Designing a minibinder against a Bifidobacterium single-stranded DNA-binding protein

The site on this target poses a problem of mixed chemistry. Its strands expose valine, isoleucine, leucine and methionine side chains, with arginine, lysine and glutamate close by. A binder has to cover the nonpolar surface while accommodating those charges.

Target sequence: MTQQGTVIITGFVGSEPSSFGREGGAMACSFRLGCTGRFFDARQGEWKDRPTVWVTVKAFRGLAANILMSVHKGDPVMVVGSLGMEEWTKDGAKRNSLVVQATDVGHDLTRGTSVFTKTPTGSPADDPRVQDGGDRHARGGEPDPVDAGIDDGYSVGGM

Starting binder, 64 residues: QAESAEELEAFLFNPKVLAKFTEEEKEQVEFIFRLYYKNGGSEGYQAALQALQFLKERAQERQQ

Co-folded model of the target and the binder:
Amino acid sequence: MTQQGTVIITGFVGSEPSSFGREGGAMACSFRLGCTGRFFDARQGEWKDRPTVWVTVKAFRGLAANILMSVHKGDPVMVVGSLGMEEWTKDGAKRNSLVVQATDVGHDLTRGTSVFTKTPTGSPADDPRVQDGGDRHARGGEPDPVDAGIDDGYSVGGM
Amino acid sequence: QAESAEELEAFLFNPKVLAKFTEEEKEQVEFIFRLYYKNGGSEGYQAALQALQFLKERAQERQQ
Repeated sequence: MTQQGTVIITGFVGSEPSSFGREGGAMACSFRLGCTGRFFDARQGEWKDRPTVWVTVKAFRGLAANILMSVHKGDPVMVVGSLGMEEWTKDGAKRNSLVVQATDVGHDLTRGTSVFTKTPTGSPADDPRVQDGGDRHARGGEPDPVDAGIDDGYSVGGM
Repeated sequence: QAESAEELEAFLFNPKVLAKFTEEEKEQVEFIFRLYYKNGGSEGYQAALQALQFLKERAQERQQ
């Protein structure tokens, strides 16, 4: 977890996590996270939903591998990481995407249960807890949504 | 030199600026401010301020 710039967000997974990046680079994955806030409407005495905001979650190395095996479209998750924005172009028009580079991802147990399987720790080279250096590779490509269950126009392969 | 959250809020919630954002961008602005203020507005959320600065720059480009 970083000391500064860290955000914590929760939401539901809107696209099946998929891998990306250059051949031979560190493992990376991404998925779309739909974040729907709620507020109490005192005039009507009820909780209401805010519009859903979509965030692209990116992860690397051991975390990416575990996400690809554990996190699926529709899952409720909590994400901790660094927030940023990406610009991309579609048909000559510029679009903005919120991005979080995750340091932690977990199922949101306020919405259900999950089954945990410990990451094998047979050697230090395979232990994700040993890997804490920065990004060894520049990010290459961005994954497309594998399942087009979200139509927000965002394309990972843009630019 | 960096703009404060208060300066960015004044710019981004100006009705003329908001009118030029897509609905998605309006939702992004509100979401980022909620993240910033939910966490106490500390210096630790500089990434949130940078995201707001990005959206301010997009708005200014559309004034050209």

Every structure and outcome here is a computed estimate, and nothing has been measured.

The starting binder lays two helices against the site. Helix 3 places F31 on target C35, V53, V55 and L98, while helix 4 runs past target L83, M85 and E87. Each round edits the working design, the best so far, and is compared with it.

Round 1. Is predicted binding better after E25D+E27F+A51G, or not? Result: Not. It is far worse. Originally, binder E25 hydrogen-bonds to target N96, E27 rests on target P51, and A51 meets target M85. The variant cannot be placed reliably on the target, so its contacts are unknown. Shorter reach, added bulk or a helix loosened by glycine could each be responsible. The working design stays.

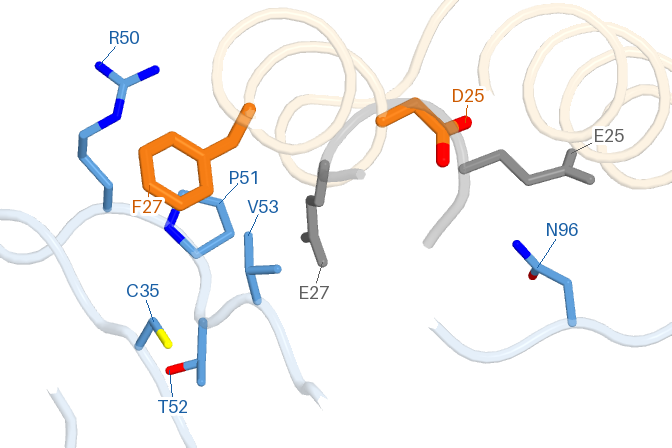
E27F and E25D near target R50, P51, V53 and N96, with old side chains in gray, new ones in orange and target residues in blue. The close-ups each come from a single predicted structure, whose polar contacts are dashed; the text counts only contacts that most of the models share.

Round 2. Is the predicted effect of S4T+F54M+R58A on affinity enhancing, neutral or detrimental? Result: Detrimental. Binder S4 has no steady contact, but F54 covers target M85, E87 and N96, and R58 forms a salt bridge with target E87. The variant's position is uncertain. Giving up both the ring and the charge plausibly costs support, and the edits are dropped.

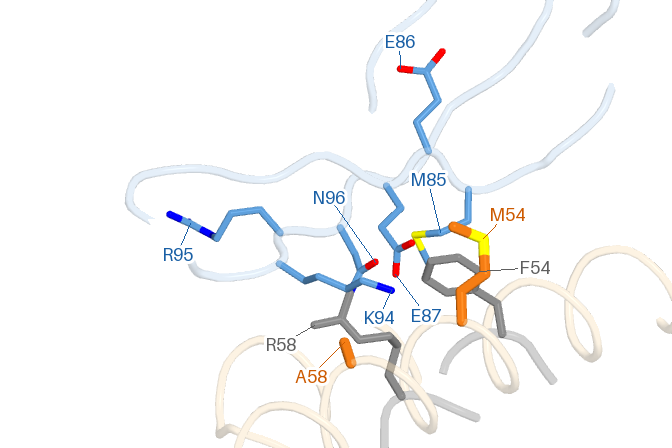
F54M and R58A beside target M85, E87 and N96.

Round 3. Is binding predicted to be impaired by G41S? Result: Yes, impaired. Binder G41 lies in a loop with no lasting target contact, and the variant has no dependable pose, so contacts do not explain the result. The loop may need a backbone shape that glycine adopts more easily. G41 stays.

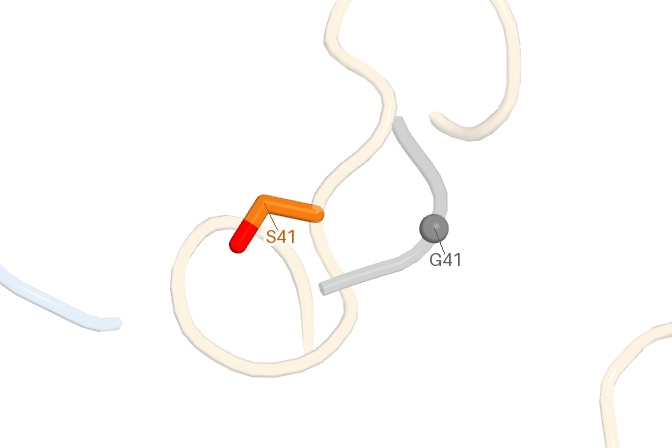
G41S, with no target residue close enough to be drawn.

Round 4. Does Q28N+L35Y+F54Y make modelled binding better, or not? Result: Not. It is far worse. In the working design, Q28 hydrogen-bonds to the backbone of target N96 and lies against target L98, L35 meets target I9, and F54 covers target M85, E87 and N96. Asparagine shortens the reach, and the tyrosines add hydroxyls near nonpolar surface. Without a trustworthy pose, no one edit can be blamed. None is kept.

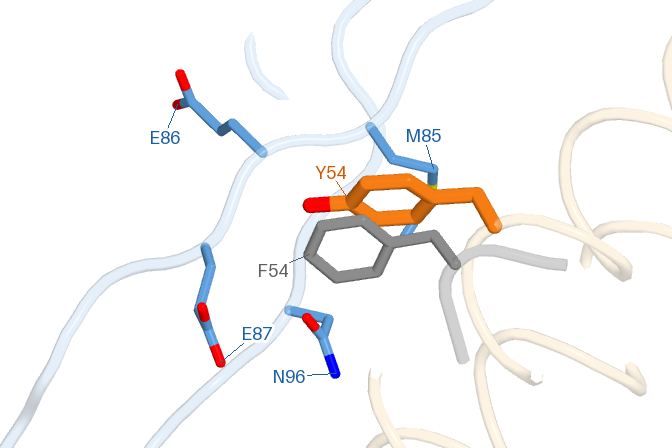
F54Y near target M85, E87 and N96.

Round 5. How does F31R classify in its predicted effect on affinity? Result: Strongly detrimental. The binder's phenylalanine sits among target C35, V53, V55 and L98, and the variant finds no convincing placement. These nonpolar neighbors offer arginine no counter-charge, so burying it would probably be costly. F31 stays.

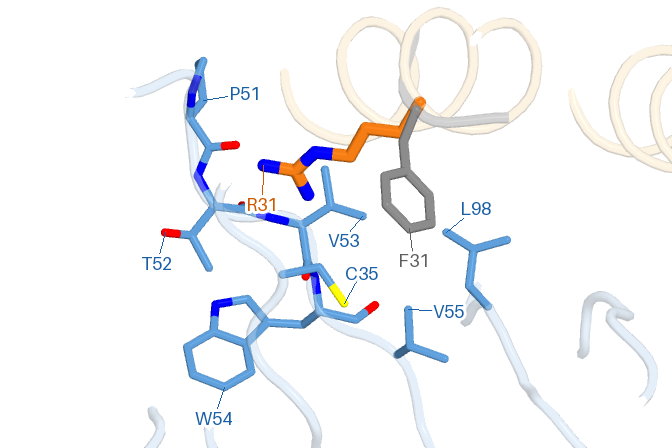
F31R laid onto the earlier design's pose, near target C35, V53, V55 and L98.

Round 6. Is binding expected to be impaired by G44R? Result: Yes, impaired. Binder G44, in helix 4, only grazes target Q4, G5 and T6. The variant's pose is unresolved, but a long, charged side chain may suit this spot poorly, since none of those neighbors is acidic. The edit is dropped.

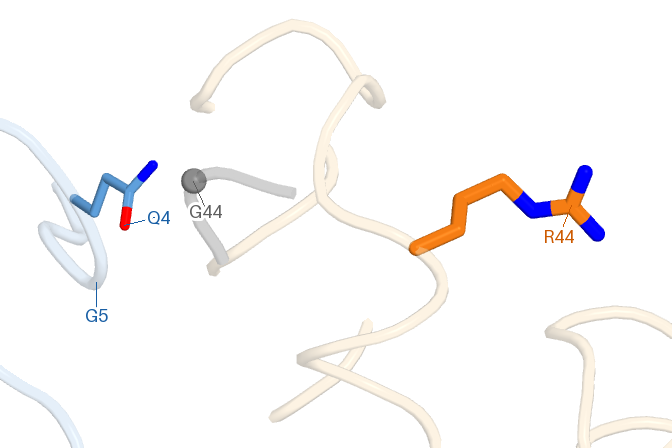
G44R laid onto the earlier design's pose, beside target Q4 and G5.

Round 7. Is predicted binding better after E25D+L55V+R58A, or not? Result: Not. It is worse. All the edits shorten binder side chains that reach the target: E25 to N96, L55 to M85 and R58 to E87. Alanine cannot keep the salt bridge, and valine favors a helix less than leucine does. The variant's placement is too doubtful to show which matters. The working design stays.

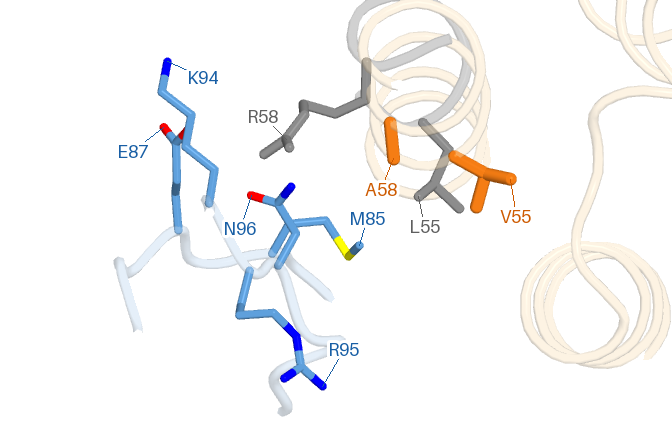
R58A and L55V near target M85, E87 and N96.

Round 8. Is F31A predicted to be enhancing, neutral or detrimental? Result: Strongly detrimental. Alanine removes the ring that covers target C35, V53, V55 and L98, and no reliable pose emerges. Together with round 5, this suggests that binder position 31 needs both bulk and nonpolar character. F31 stays.

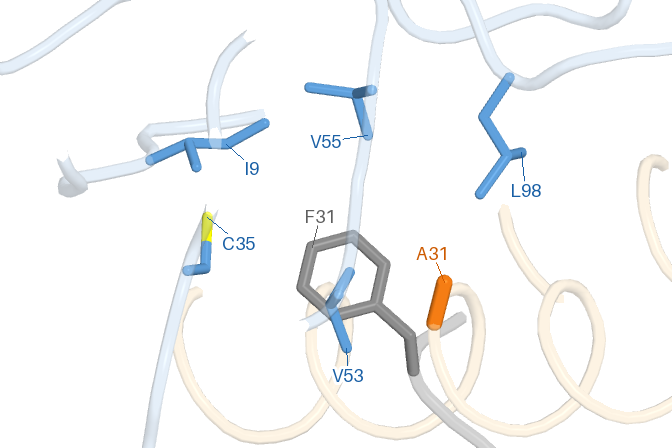
F31A facing target I9, C35, V53, V55 and L98.

Round 9. Is modelled binding impaired by F31L+Q50R+R58V? Result: Yes, impaired. Binder Q50 has no steady contact beforehand, and valine at 58 cannot form a salt bridge with target E87. Leucine keeps position 31 nonpolar but may cover the patch around target V53 less fully than a ring. The pose is again uncertain and the effects cannot be separated. All are dropped.

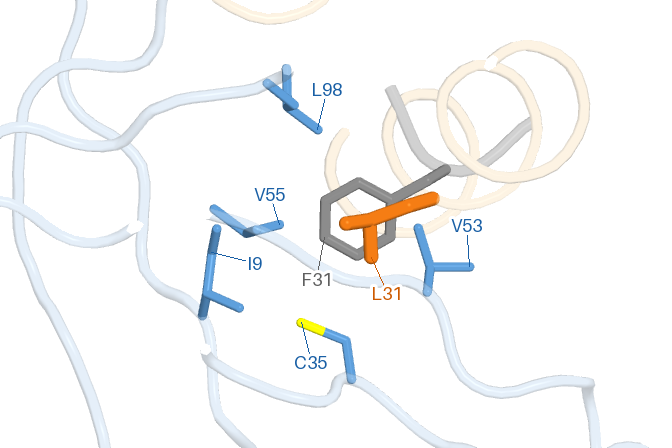
F31L facing target I9, C35, V53, V55 and L98.

Round 10. Is predicted binding better after Q50R+A51V+L55F, or not? Result: Better, yes. Binder position 51 trades target M85 for L83 and G84, F55 takes over leucine's contact with target M85, and binder R50 has no steady partner. Elsewhere, binder E24 loses its salt bridge to target R95 and Q28 its hydrogen bond to the target N96 backbone, while binder E61 is no longer close to the like-charged target E87. Fuller nonpolar packing and less repulsion may outweigh the losses. All three edits enter the working design.

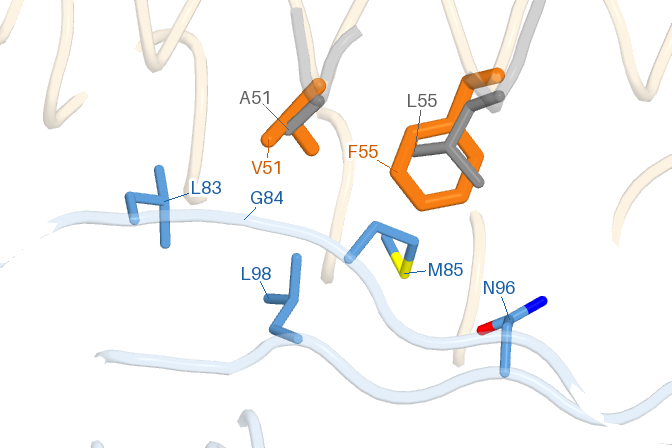
A51V and L55F along target L83, G84 and M85.

Round 11. How does I32V classify in its predicted effect on affinity? Result: Neutral, or nearly so. Binder I32 lies against target L83 and L98, and valine reaches the same residues. The extra carbon of isoleucine appears dispensable here. With no clear gain, the working design retains I32.

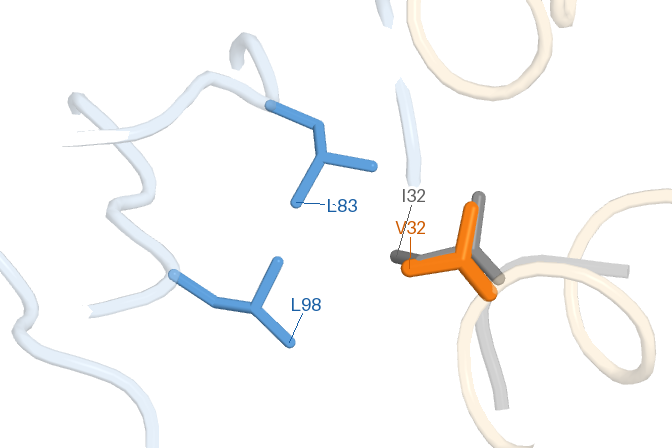
I32V against target L83 and L98.

Round 12. Is binding predicted to be impaired by E27A? Result: Not at all; it is enhanced. Binder E27 leans on target P51, whereas alanine just brushes target P51 and V53, and binder L35 gains contact with target V7. Removing a carboxylate from beside nonpolar residues may lower the cost of shedding water, or let helix 3 settle more closely. E27A is carried forward.

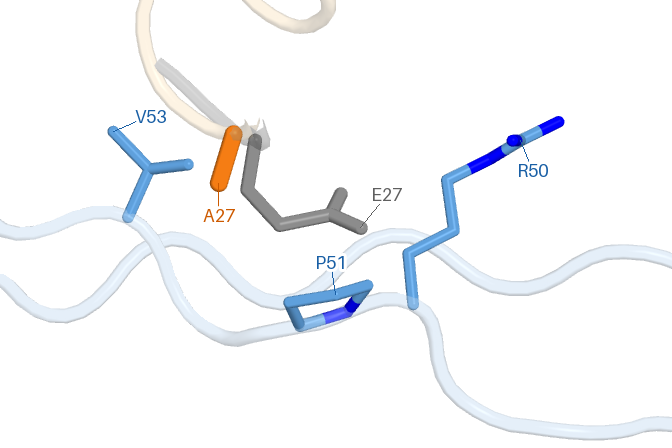
E27A near target R50, P51 and V53.

Round 13. Does Y45P+A47M+F55M make modelled binding better, or not? Result: Not. It is worse. Binder position 45 moves from target V7 to G5, position 47 keeps target L83 but loses G5, and position 55 stays on target M85. A new salt bridge from binder E61 to target K94 does not compensate. Proline may disturb helix 4, although it is not tested alone. The edits are dropped.

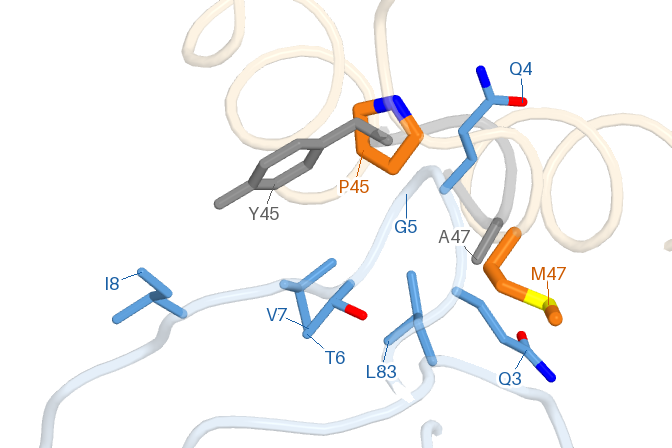
A47M and Y45P near target G5, V7 and L83.

Round 14. Is A2I+Y45F predicted to be enhancing, neutral or detrimental? Result: Strongly detrimental. Binder position 2 has no steady contact either way, while position 45 loses target V7. Binder A47 also leaves target L83, and V51 leaves target G84. In exchange, binder E30 pairs with target R50, F31 gains target V55 and F54 gains target N96. Weaker seating of helix 4 may be the cause, but the contacts do not readily explain so large a drop. Neither edit is kept.

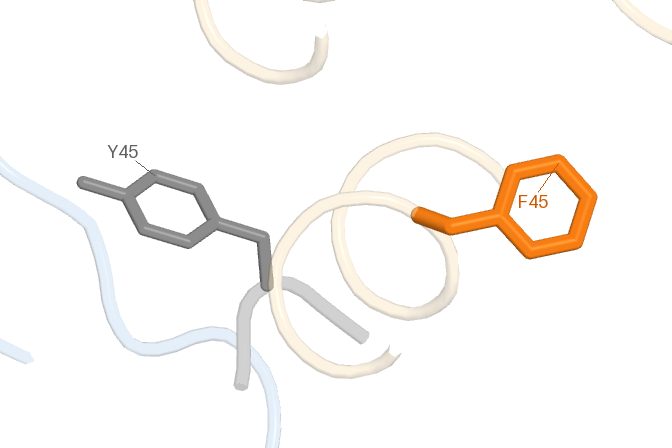
Y45F with the old binder laid onto the new pose and no target residue close enough to be drawn.

Round 15. Is binding expected to be impaired by Q46E+A48G+F54Y? Result: Yes, severely. Binder position 46 remains without a steady partner, and position 48 still only skims target L83. Y54 keeps target M85 and E87 and even adds a hydrogen bond to E87, so the contacts do not account for the decline. Glycine may weaken helix 4, or the hydroxyl may cost more to bury than its bond repays. The working design stays.

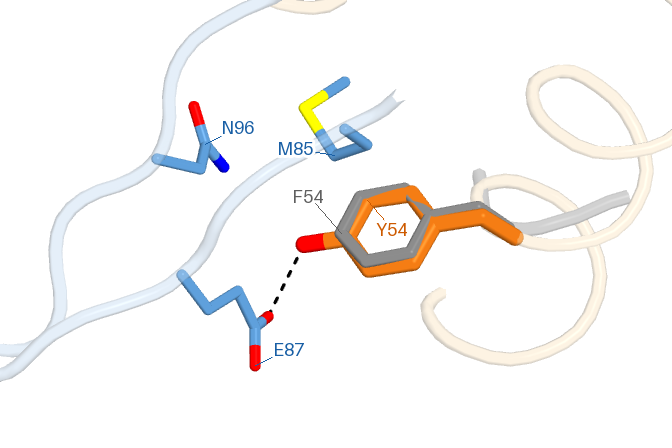
F54Y beside target M85, E87 and N96.

Round 16. Is predicted binding better after V51F+F54M, or not? Result: Not. It is far worse. Binder position 51 moves from target L83 and G84 to M85 and L98, while M54 loses target E87 and hardly reaches M85. The pose shifts: binder F31 gains target V55, but Q28, L35 and A47 lose target L98, V7 and G5, respectively. A ring may be too bulky at 51, and methionine a poor substitute at 54. Both edits are dropped.

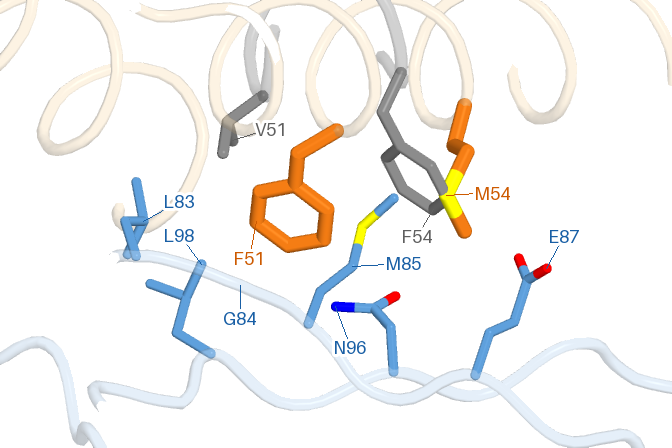
V51F and F54M near target L83, G84, M85, E87 and L98.

Round 17. How does G44L+A47L classify in its predicted effect on affinity? Result: Enhancing. Where glycine only grazes target G5 and T6, binder L44 packs against target V7 and L83. Position 47 keeps target L83 and exchanges G5 for G84. The pose shifts, with binder V51 leaving target L83 and G84, and F55 leaving target M85. Meanwhile, binder Q28 hydrogen-bonds to target N96, F31 gains target V55 and E43 meets target Q4. The leucines probably fill nonpolar space, which would fit the poorer showing of arginine at 44 in round 6. Both are carried forward.

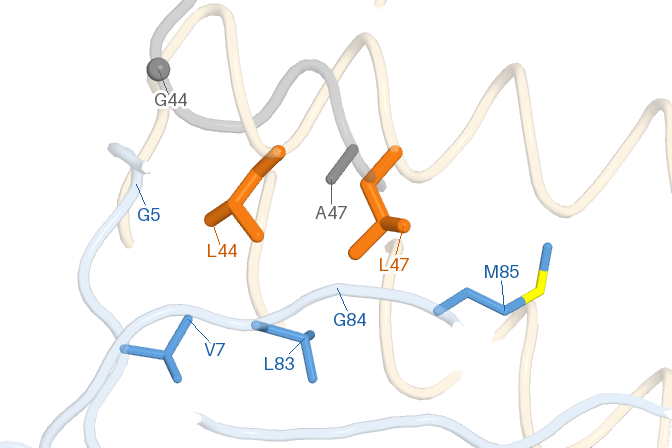
A47L and G44L near target G5, V7, L83 and G84, with the old binder laid onto the new pose.

Round 18. Is modelled binding impaired by I32V+E43Y+Q63A? Result: Not at all; it is enhanced. Binder Y43 keeps glutamate's contact with target Q4, adds G5 and hydrogen-bonds to the target L83 backbone. Binder position 32 reaches target L83 as well as L98, position 63 has no steady contact, and E61 loses its packing and salt bridge with target K94. The tyrosine is a plausible contributor, since I32V alone is neutral in an earlier design, but it is never isolated. All three edits are kept.

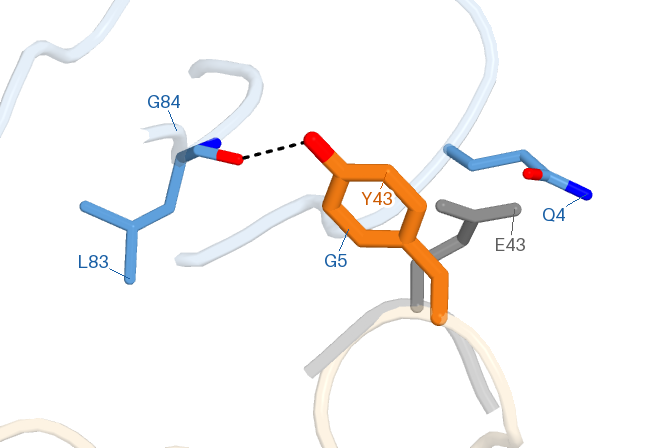
E43Y beside target Q4, G5, L83 and G84.

The round 18 design is the best overall and is predicted to bind far better than the start, with a well-defined modelled interface. It carries E27A+I32V+E43Y+G44L+A47L+Q50R+A51V+L55F+Q63A.

Final binder: QAESAEELEAFLFNPKVLAKFTEEEKAQVEFVFRLYYKNGGSYLYQLALRVLQFFKERAQERAQ

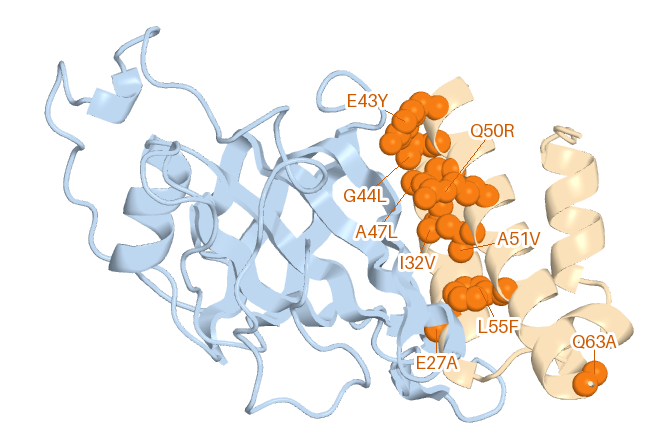
The whole final complex, with the target in pale blue, the binder in pale orange and side chains that differ from the start as orange spheres.

For this target, the predictions favor broad nonpolar coverage from both helices. On binder helix 3, the clearest preference is for phenylalanine at 31, over target C35, V53, V55 and L98. Around it, the favored design has a small alanine at 27, valine at 32 against target L83 and L98, and leucine at 35 against target V7 and I9. On binder helix 4, it has leucines at 44 and 47 around target L83, a compact valine at 51 on target M85, and phenylalanines at 54 and 55 near target N96, with F54 also covering M85 and E87.

Polar contacts border this surface. Binder Q28 hydrogen-bonds to target N96, and Y43 to the target L83 backbone. Binder R50 bonds to the target M85 backbone and forms a salt bridge with target E87, while binder E57 pairs with target K94. These are not tested individually, and binder R34 remains near the like-charged target R50.

The predictions disfavor arginine or alanine at binder position 31, arginine at 44, serine in place of G41, and glutamate rather than alanine at 27. With less certainty, because the edits come in groups, they also disfavor replacing F54 or Y45, a ring at 51, and new glycine or proline in helix 4. An added hydrogen bond or salt bridge does not by itself ensure better predicted binding.